# Fitting a helical minibinder to a single-stranded DNA-binding protein

A site made mostly of β-strands poses a mixed chemical problem. Greasy side chains lie beside charged ones, and a partner that displaces water from a polar group usually has to offer something in return. The target here was such a site on a single-stranded DNA-binding protein from Bacteroidota, possibly one domain of it, and the binder was a 90-residue helical miniprotein. Every structure and every gain, loss or tie described here was calculated, not measured.

Target sequence: MEIIGRVTKDAQVRKLKDGRELVAFSIAINDHYKTKSGEKREETTYINCSYWVNVKAAELIRKGGIVSLFGRIGLNAYKSMDGDFHAHLTFHVNAFKVIAQQKKGTAKEYQPVSAGADNDDLPF

Starting binder sequence: GEEEEERIYRELVRRGLELAERRRSPEGLDRALNDLFEGKAVSLRYKILQLMKAVAAQLRLAAERGEDPDAAEAAEVVARQIEERERRAQ

Computed backbone of the complex, before any changes:
């Protein structure tokens, strides 16, 4: 499964207690659609990604960058210590490609021009 | 249109869950859904909804089997998130 999204924060290397390491990051995927009444709407989906192959990938996966991820989507549902249930989308990354990097100094308008393109420019 | 598309998605998720239960693995579910769907014909939004529905169904099954005491409540949380996403599409 391939997904394409915008990195929301610089990727972090996380070390587990058992000595394993992973690259953790999140992406935002903007989806545009029309309602039955013809109204244009936008939905942003956040996905928590993990990449276990090479921790040097963290140097390439930076805030505002556009990445293509190949892997498996999932859902993690868990109970917090306060007793509240949470569920968030996950993605196990098998391979990635950095499609574009955001240049420094353009981040403040990131959300209105996210990924540098409106999804209306995509064939879907 | 959208009613027919939703019906097709529901049927494909149902078949994907059946295949995943046979294999008894999360990877079995992902593979079954990928095998049933060529990705470009189905938007990511609909794939996410179908994944959420499949996970909720797996959690309900785990609750029925007594495998996880929290599974029924977790399934309801996922179900509420599904409803919210579907409501936003209206």
């Amino acid at each position: 499964m391939e997904i394409i999204g915008r990195v929301t924060k610089d990727a972090q290397v996380r070390k587990l207690k058992d000595g394993r390491e992973l690259v953790a990051f999140s992406i935002a995927i903007n989806d545009h659609y029309k309602t039955k009444s013809g109204e244009k709407r936008e939905e942003t989906t956040y996905i928590n990604c993990s990449y276990w192959v090479n921790v040097k990938a963290a140097e390439l996966i930076r805030k505002g960058g556009i990445v293509s991820l190949f892997g498996r989507i999932g859902l993690n549902a868990y109970k917090s210590m306060d007793g509240d249930f949470h569920a968030h989308l996950t993605f196990h990354v098998n391979a990635f490609k950095v499609i574009a990097q955001q240049k420094k100094g353009t981040a403040k308008e990131y959300q209105p021009v996210s990924a540098g393109a409106d999804n209306d420019d995509l064939p879907f | 249109g959208e009613e027919e598309e939703e019906r097709i998605y529901r049927e494909l998720v149902r078949r994907g869950l059946e295949l995943a239960e046979r294999r008894r693995s999360p990877e079995g579910l992902d593979r079954a859904l990928n095998d049933l769907f060529e990705g470009k014909a189905v938007s990511l939004r609909y794939k996410i909804l179908q994944l959420m529905k499949a996970v909720a169904a797996q959690l309900r099954l785990a609750a029925e089997r007594g495998e996880d005491p929290d599974a029924a409540e977790a399934a309801e949380v996922v179900a509420r998130q599904i409803e919210e996403r579907e409501r936003r599409a209206q």

Each round mutated the working design, meaning the best so far, and was compared with it. The starting binder had no reliably predicted position on the target.

## Round 1: Leu44 to Glu

Changing Leu44 to Glu, in the binder's third helix, ranked worse. A greasy side chain became a charged one, but neither version docked convincingly, so no contact could explain the drop.

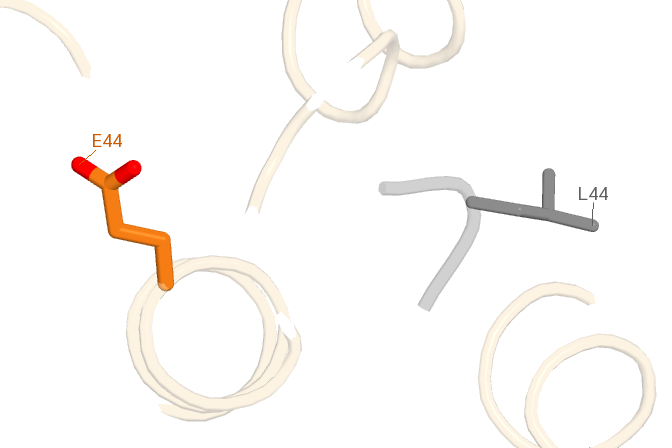
Leu44 to Glu, with the old binder laid onto the new pose and no target residue near enough to draw; close-ups show old side chains in gray, new ones in orange and target residues in blue. Each close-up shows one of several predicted models, with close polar atoms joined by dashes; the text follows the consensus of the predictions, so the two can differ.

## Round 2: Leu44 to Gln

Leu44 to Gln also ranked worse. Glutamine is shaped like glutamate but neutral, which suggested that charge alone was not the trouble. The binder's placement remained uncertain.

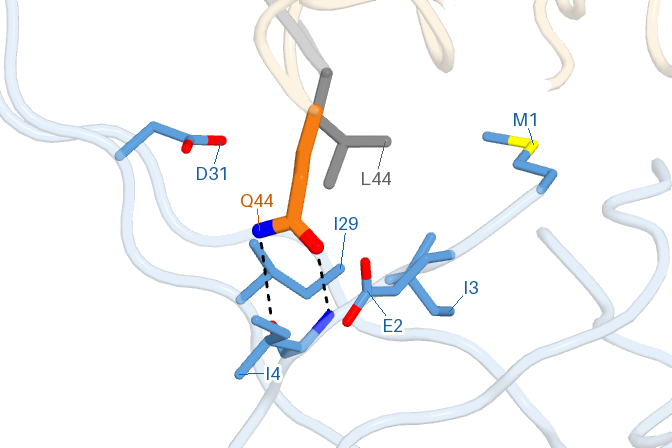
Leu44 to Gln, with target residues including Met1, Ile3 and Ile29.

## Round 3: Leu44 to Gln and Arg45 to Pro

Pairing Leu44 to Gln with Arg45 to Pro was predicted to destabilize the complex. Proline lacks a backbone NH and can disrupt a helix, but without a trustworthy pose its role in helix 3 was unclear.

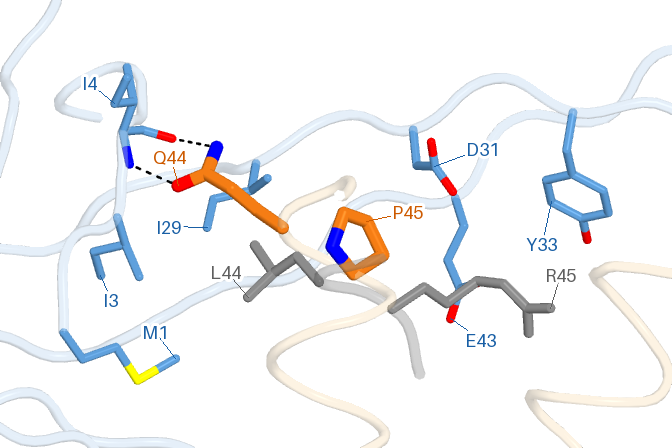
Leu44 to Gln and Arg45 to Pro, with target residues including Ile3, Ile29 and Glu43.

## Round 4: Asp30 to Glu and Val78 to Ala

Asp30 to Glu in helix 2, with Val78 to Ala in helix 4, ranked worse. One mutation lengthened an acid and the other trimmed a nonpolar side chain. No dependable interface emerged.

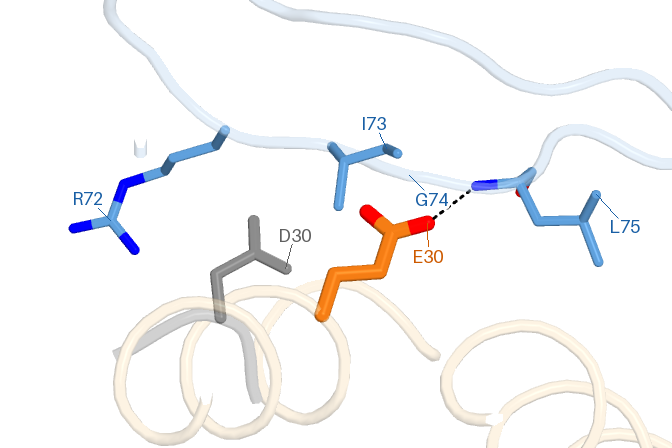
Asp30 to Glu, with target Arg72, Ile73, Gly74 and Leu75.

## Round 5: Leu44 to Ser and Glu73 to Ala

The design carrying Leu44 to Ser and Glu73 to Ala ranked below the start. Docking stayed unresolved. Every polar replacement for binder Leu44 had fared poorly, hinting that its hydrophobicity mattered, although the helix 4 mutation confounded this test.

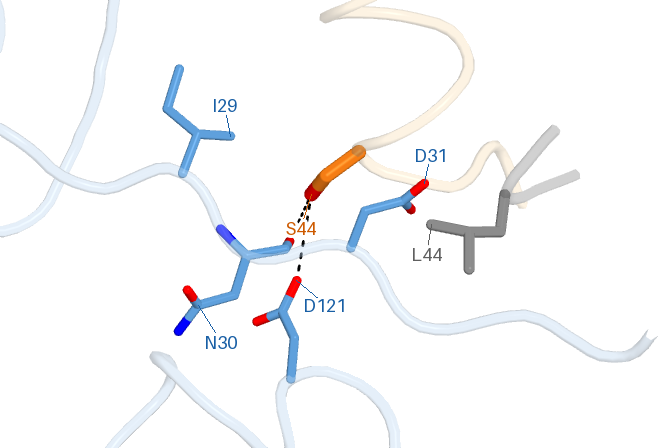
Leu44 to Ser, with the old binder laid onto the new pose and target Ile29, Asn30, Asp31 and Asp121 drawn.

## Round 6: Lys40 to Phe and Glu73 to Val

Together, Lys40 to Phe and Glu73 to Val were predicted to destabilize the complex. They replaced charges with nonpolar groups in a binder loop and in helix 4, yet the added grease produced no well-defined pose.

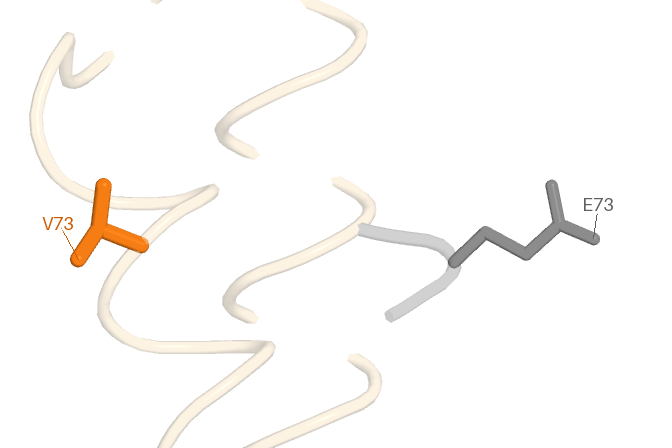
Glu73 to Val, with the old binder laid onto the new pose and no target residue within drawing range.

## Round 7: Val55 to Leu and Ala89 to Val

Val55 to Leu plus Ala89 to Val ranked worse. These enlargements in helices 3 and 4 left the binder without a credible placement, so there were no contacts to interpret. The starting sequence remained the working design.

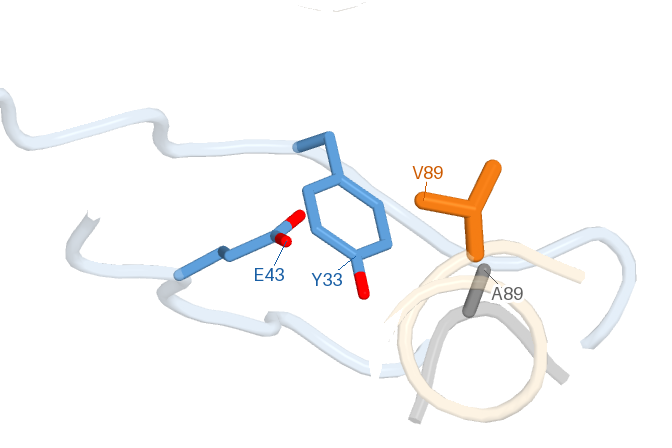
Ala89 to Val, with target Tyr33 and Glu43.

## Round 8: Ala74 to Leu

Ala74 to Leu, in helix 4, ranked far better and became the working design. The binder now had a well-defined pose, with its Leu74 nestled against target Ala77, Tyr78 and Phe85. Alanine offers only a methyl group, whereas leucine can reach across a gap and shield aromatic surface from water. That burial probably anchored the helix.

The rest of the interface could now be read. Binder Ile48, Leu51 and Val55 lay against a nonpolar stretch including target Ile73, Leu75 and Leu89, while binder Asp30 and Asn34 met target Arg72.

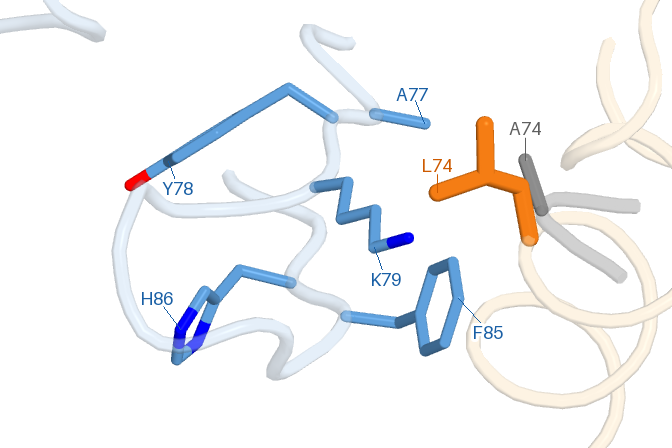
Ala74 to Leu, with target residues including Ala77, Tyr78 and Phe85.

## Round 9: Leu51 to Phe and Gln81 to Tyr

Leu51 to Phe with Gln81 to Tyr was predicted to destabilize the complex greatly. Binder Leu51, in helix 3, had rested on target Ile73, Gly74 and Leu75, and binder Gln81, in helix 4, had hydrogen-bonded to the backbone of target Ala87. With both rings installed, the pose became unreliable. Crowding or the loss of the glutamine's bond could have been responsible.

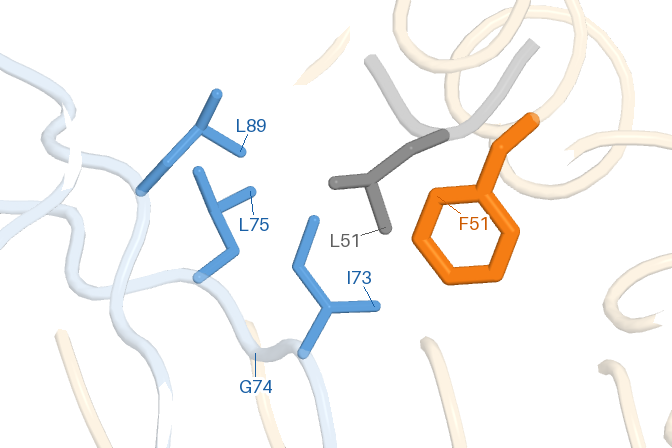
Leu51 to Phe, with target Ile73, Gly74, Leu75 and Leu89.

## Round 10: Asn34 to Glu and Leu51 to Val

Asn34 to Glu and Leu51 to Val left the ranking essentially unchanged and were not kept. In helix 2, Glu34 still touched target Arg72 but lost the asparagine's hydrogen bond to the backbone of target Ile73. The shorter Val51 reached only target Gly74. Meanwhile binder Ala89 and Gln90 gained backbone hydrogen bonds to target Lys36 and Ser37, which may have offset those losses.

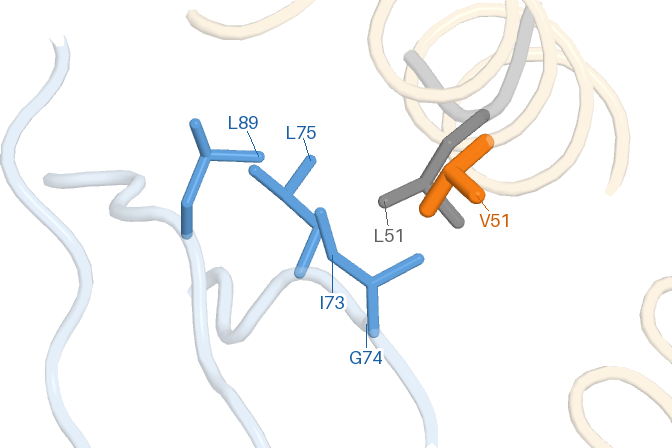
Leu51 to Val, with target Ile73, Gly74, Leu75 and Leu89.

## Round 11: Asn34 to Ile and Asp70 to Tyr

The combination of Asn34 to Ile and Asp70 to Tyr ranked worse. Ile34 kept no lasting contact with the target. In helix 4, Tyr70 still lay against target Lys79 and Phe85, but a hydrogen bond to the lysine replaced the aspartate's salt bridge. Binder Ala89 again bonded to the backbone of target Lys36. Since losing the Asn34 hydrogen bond had been tolerated in round 10, the cost may have come from leaving target Arg72 or giving up the charge pair.

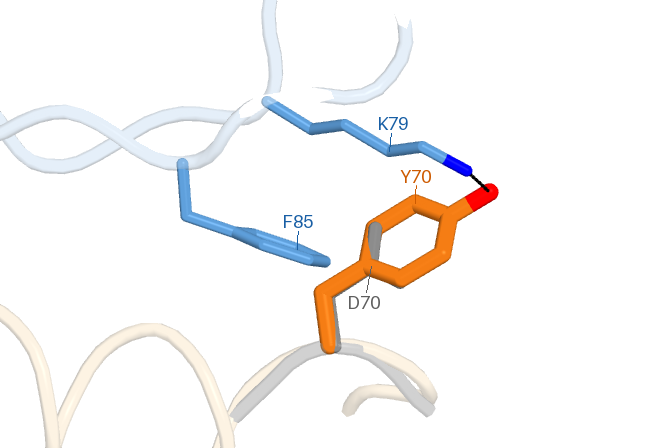
Asp70 to Tyr, with target Lys79 and Phe85.

## Round 12: Val55 to Tyr

Val55 to Tyr, made alone, ranked far worse. The binder's valine had sat against target Leu75, and with tyrosine the binder no longer docked with any certainty. A large ring with a polar tip probably could not fit where a compact aliphatic group had.

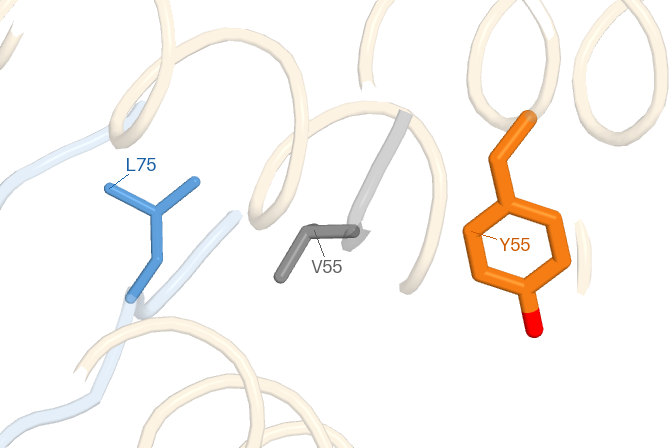
Val55 to Tyr, with the variant laid onto the earlier design's pose beside target Leu75.

## Round 13: Ile48 to Asn and Leu74 to Asp

A large predicted destabilization followed Ile48 to Asn and Leu74 to Asp. Binder Ile48 had covered target Ile73 and Leu89, and binder Leu74 had covered the patch around target Phe85. The defined pose disappeared. Burying an amide or a carboxylate against hydrocarbon is costly, so either mutation could have done the damage.

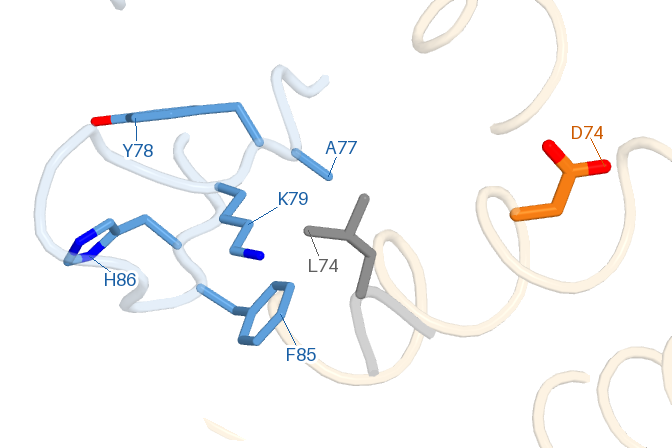
Leu74 to Asp, with the variant laid onto the earlier design's pose near target Ala77, Tyr78 and Phe85.

## Round 14: Leu51 to Phe and Val55 to Leu

Leu51 to Phe, this time with Val55 to Leu, ranked far worse. Both original side chains had touched target Leu75, and enlarging them left no dependable pose. Phe51 was shared with round 9, whereas the smaller Val51 had been tolerated in round 10. That pattern suggested limited room, although Phe51 was never tested alone.

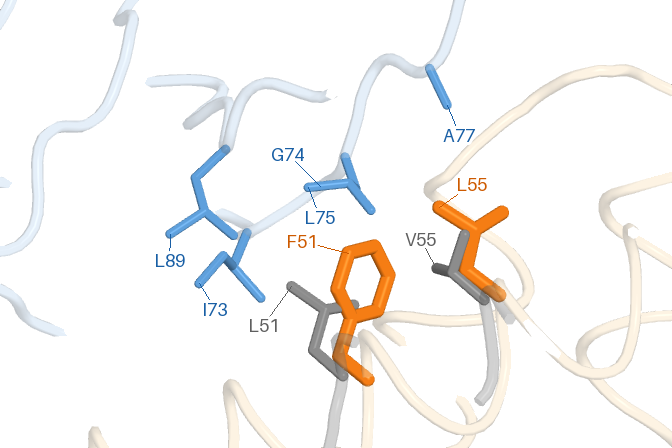
Leu51 to Phe and Val55 to Leu, with target residues including Ile73, Gly74 and Leu75.

## Round 15: Glu38 to Ile

Glu38 to Ile, in a binder loop, was predicted to destabilize the complex. Neither side chain held a persistent target contact. Elsewhere, binder Arg45 gained a salt bridge with target Asp31, and binder Gln90 a backbone hydrogen bond with target Lys36. The contacts did not explain the decline.

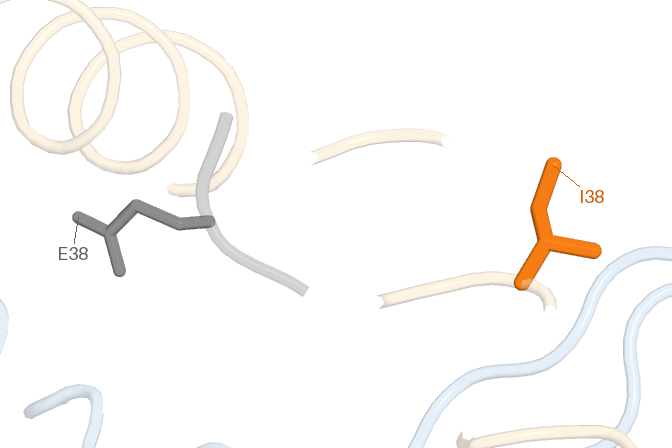
Glu38 to Ile, with the old binder laid onto the new pose and no target residue close enough to show.

## Round 16: Glu18 to Ala and Asp30 to Tyr

Glu18 to Ala with Asp30 to Tyr ranked far better, and both were kept. Binder position 18, in helix 1, had no regular target contact before or after. Tyr30 gave up the aspartate's salt bridge with target Arg72 but still leaned on that residue, spread onto target Gly74 and Leu75, and hydrogen-bonded to the Leu75 backbone. Binder Phe37 also reached target Met1, while binder Leu51 lost touch with target Leu75.

Glycine leaves room for a ring to approach a strand, and tyrosine's hydroxyl can satisfy a backbone group there. Tyr30 was therefore the likelier contributor, although the two mutations were never separated.

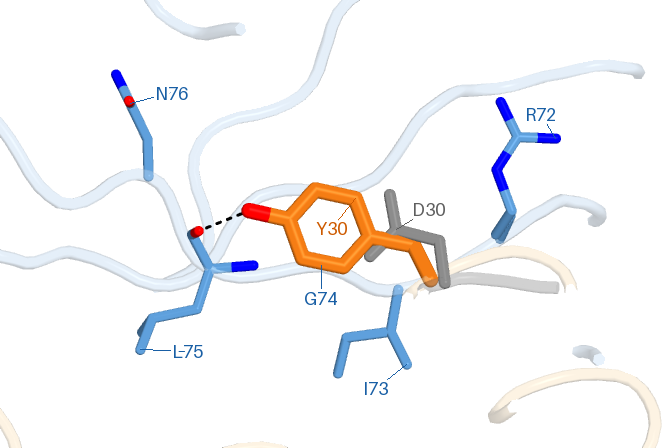
Asp30 to Tyr, with target residues including Arg72, Gly74 and Leu75.

## What this target wants from a binder

The best design came from round 16 and carried Glu18 to Ala, Asp30 to Tyr and Ala74 to Leu. It ranked far better than the start and had a confidently predicted interface.

Final binder sequence: GEEEEERIYRELVRRGLALAERRRSPEGLYRALNDLFEGKAVSLRYKILQLMKAVAAQLRLAAERGEDPDAAELAEVVARQIEERERRAQ

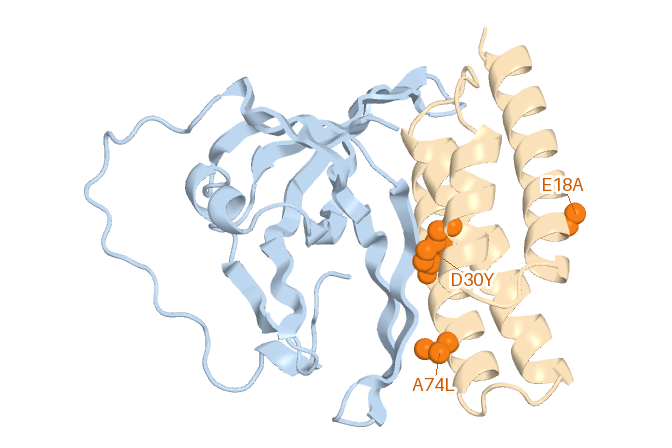
The whole final complex, with the target in pale blue, the binder in pale orange and side chains that differ from the start as orange spheres.

The predictions favored a nonpolar center built from binder helices 2, 3 and 4. The clearest preference was for a leucine-sized hydrophobe at binder position 74, against target Ala77, Tyr78 and Phe85. Tyrosine at binder position 30 appeared to suit the strand from target Arg72 to Leu75 by combining packing with a backbone hydrogen bond. Helix 3 supplied aliphatic side chains: Leu44 on target Ile3 and Ile29, Ile48 on target Leu89, Leu51 on target Ile73 and Gly74, and Val55 on target Leu75.

Polar partners completed the modelled interface, though none was tested alone. Binder Asn34 and Gln81 bonded to the target backbone at Ile73 and Ala87. Binder Glu27 and Asp70 paired with target Arg72 and Lys79, and binder Arg45, Arg85 and Arg88 with target Glu43.

The predictions argued against polar residues at binder position 44 and tyrosine at 55, and, from paired mutations only, against phenylalanine at 51 and polar groups at 48 and 74. They favored hydrophobic side chains sized to the space available, with hydrogen bonds and complementary charges around them.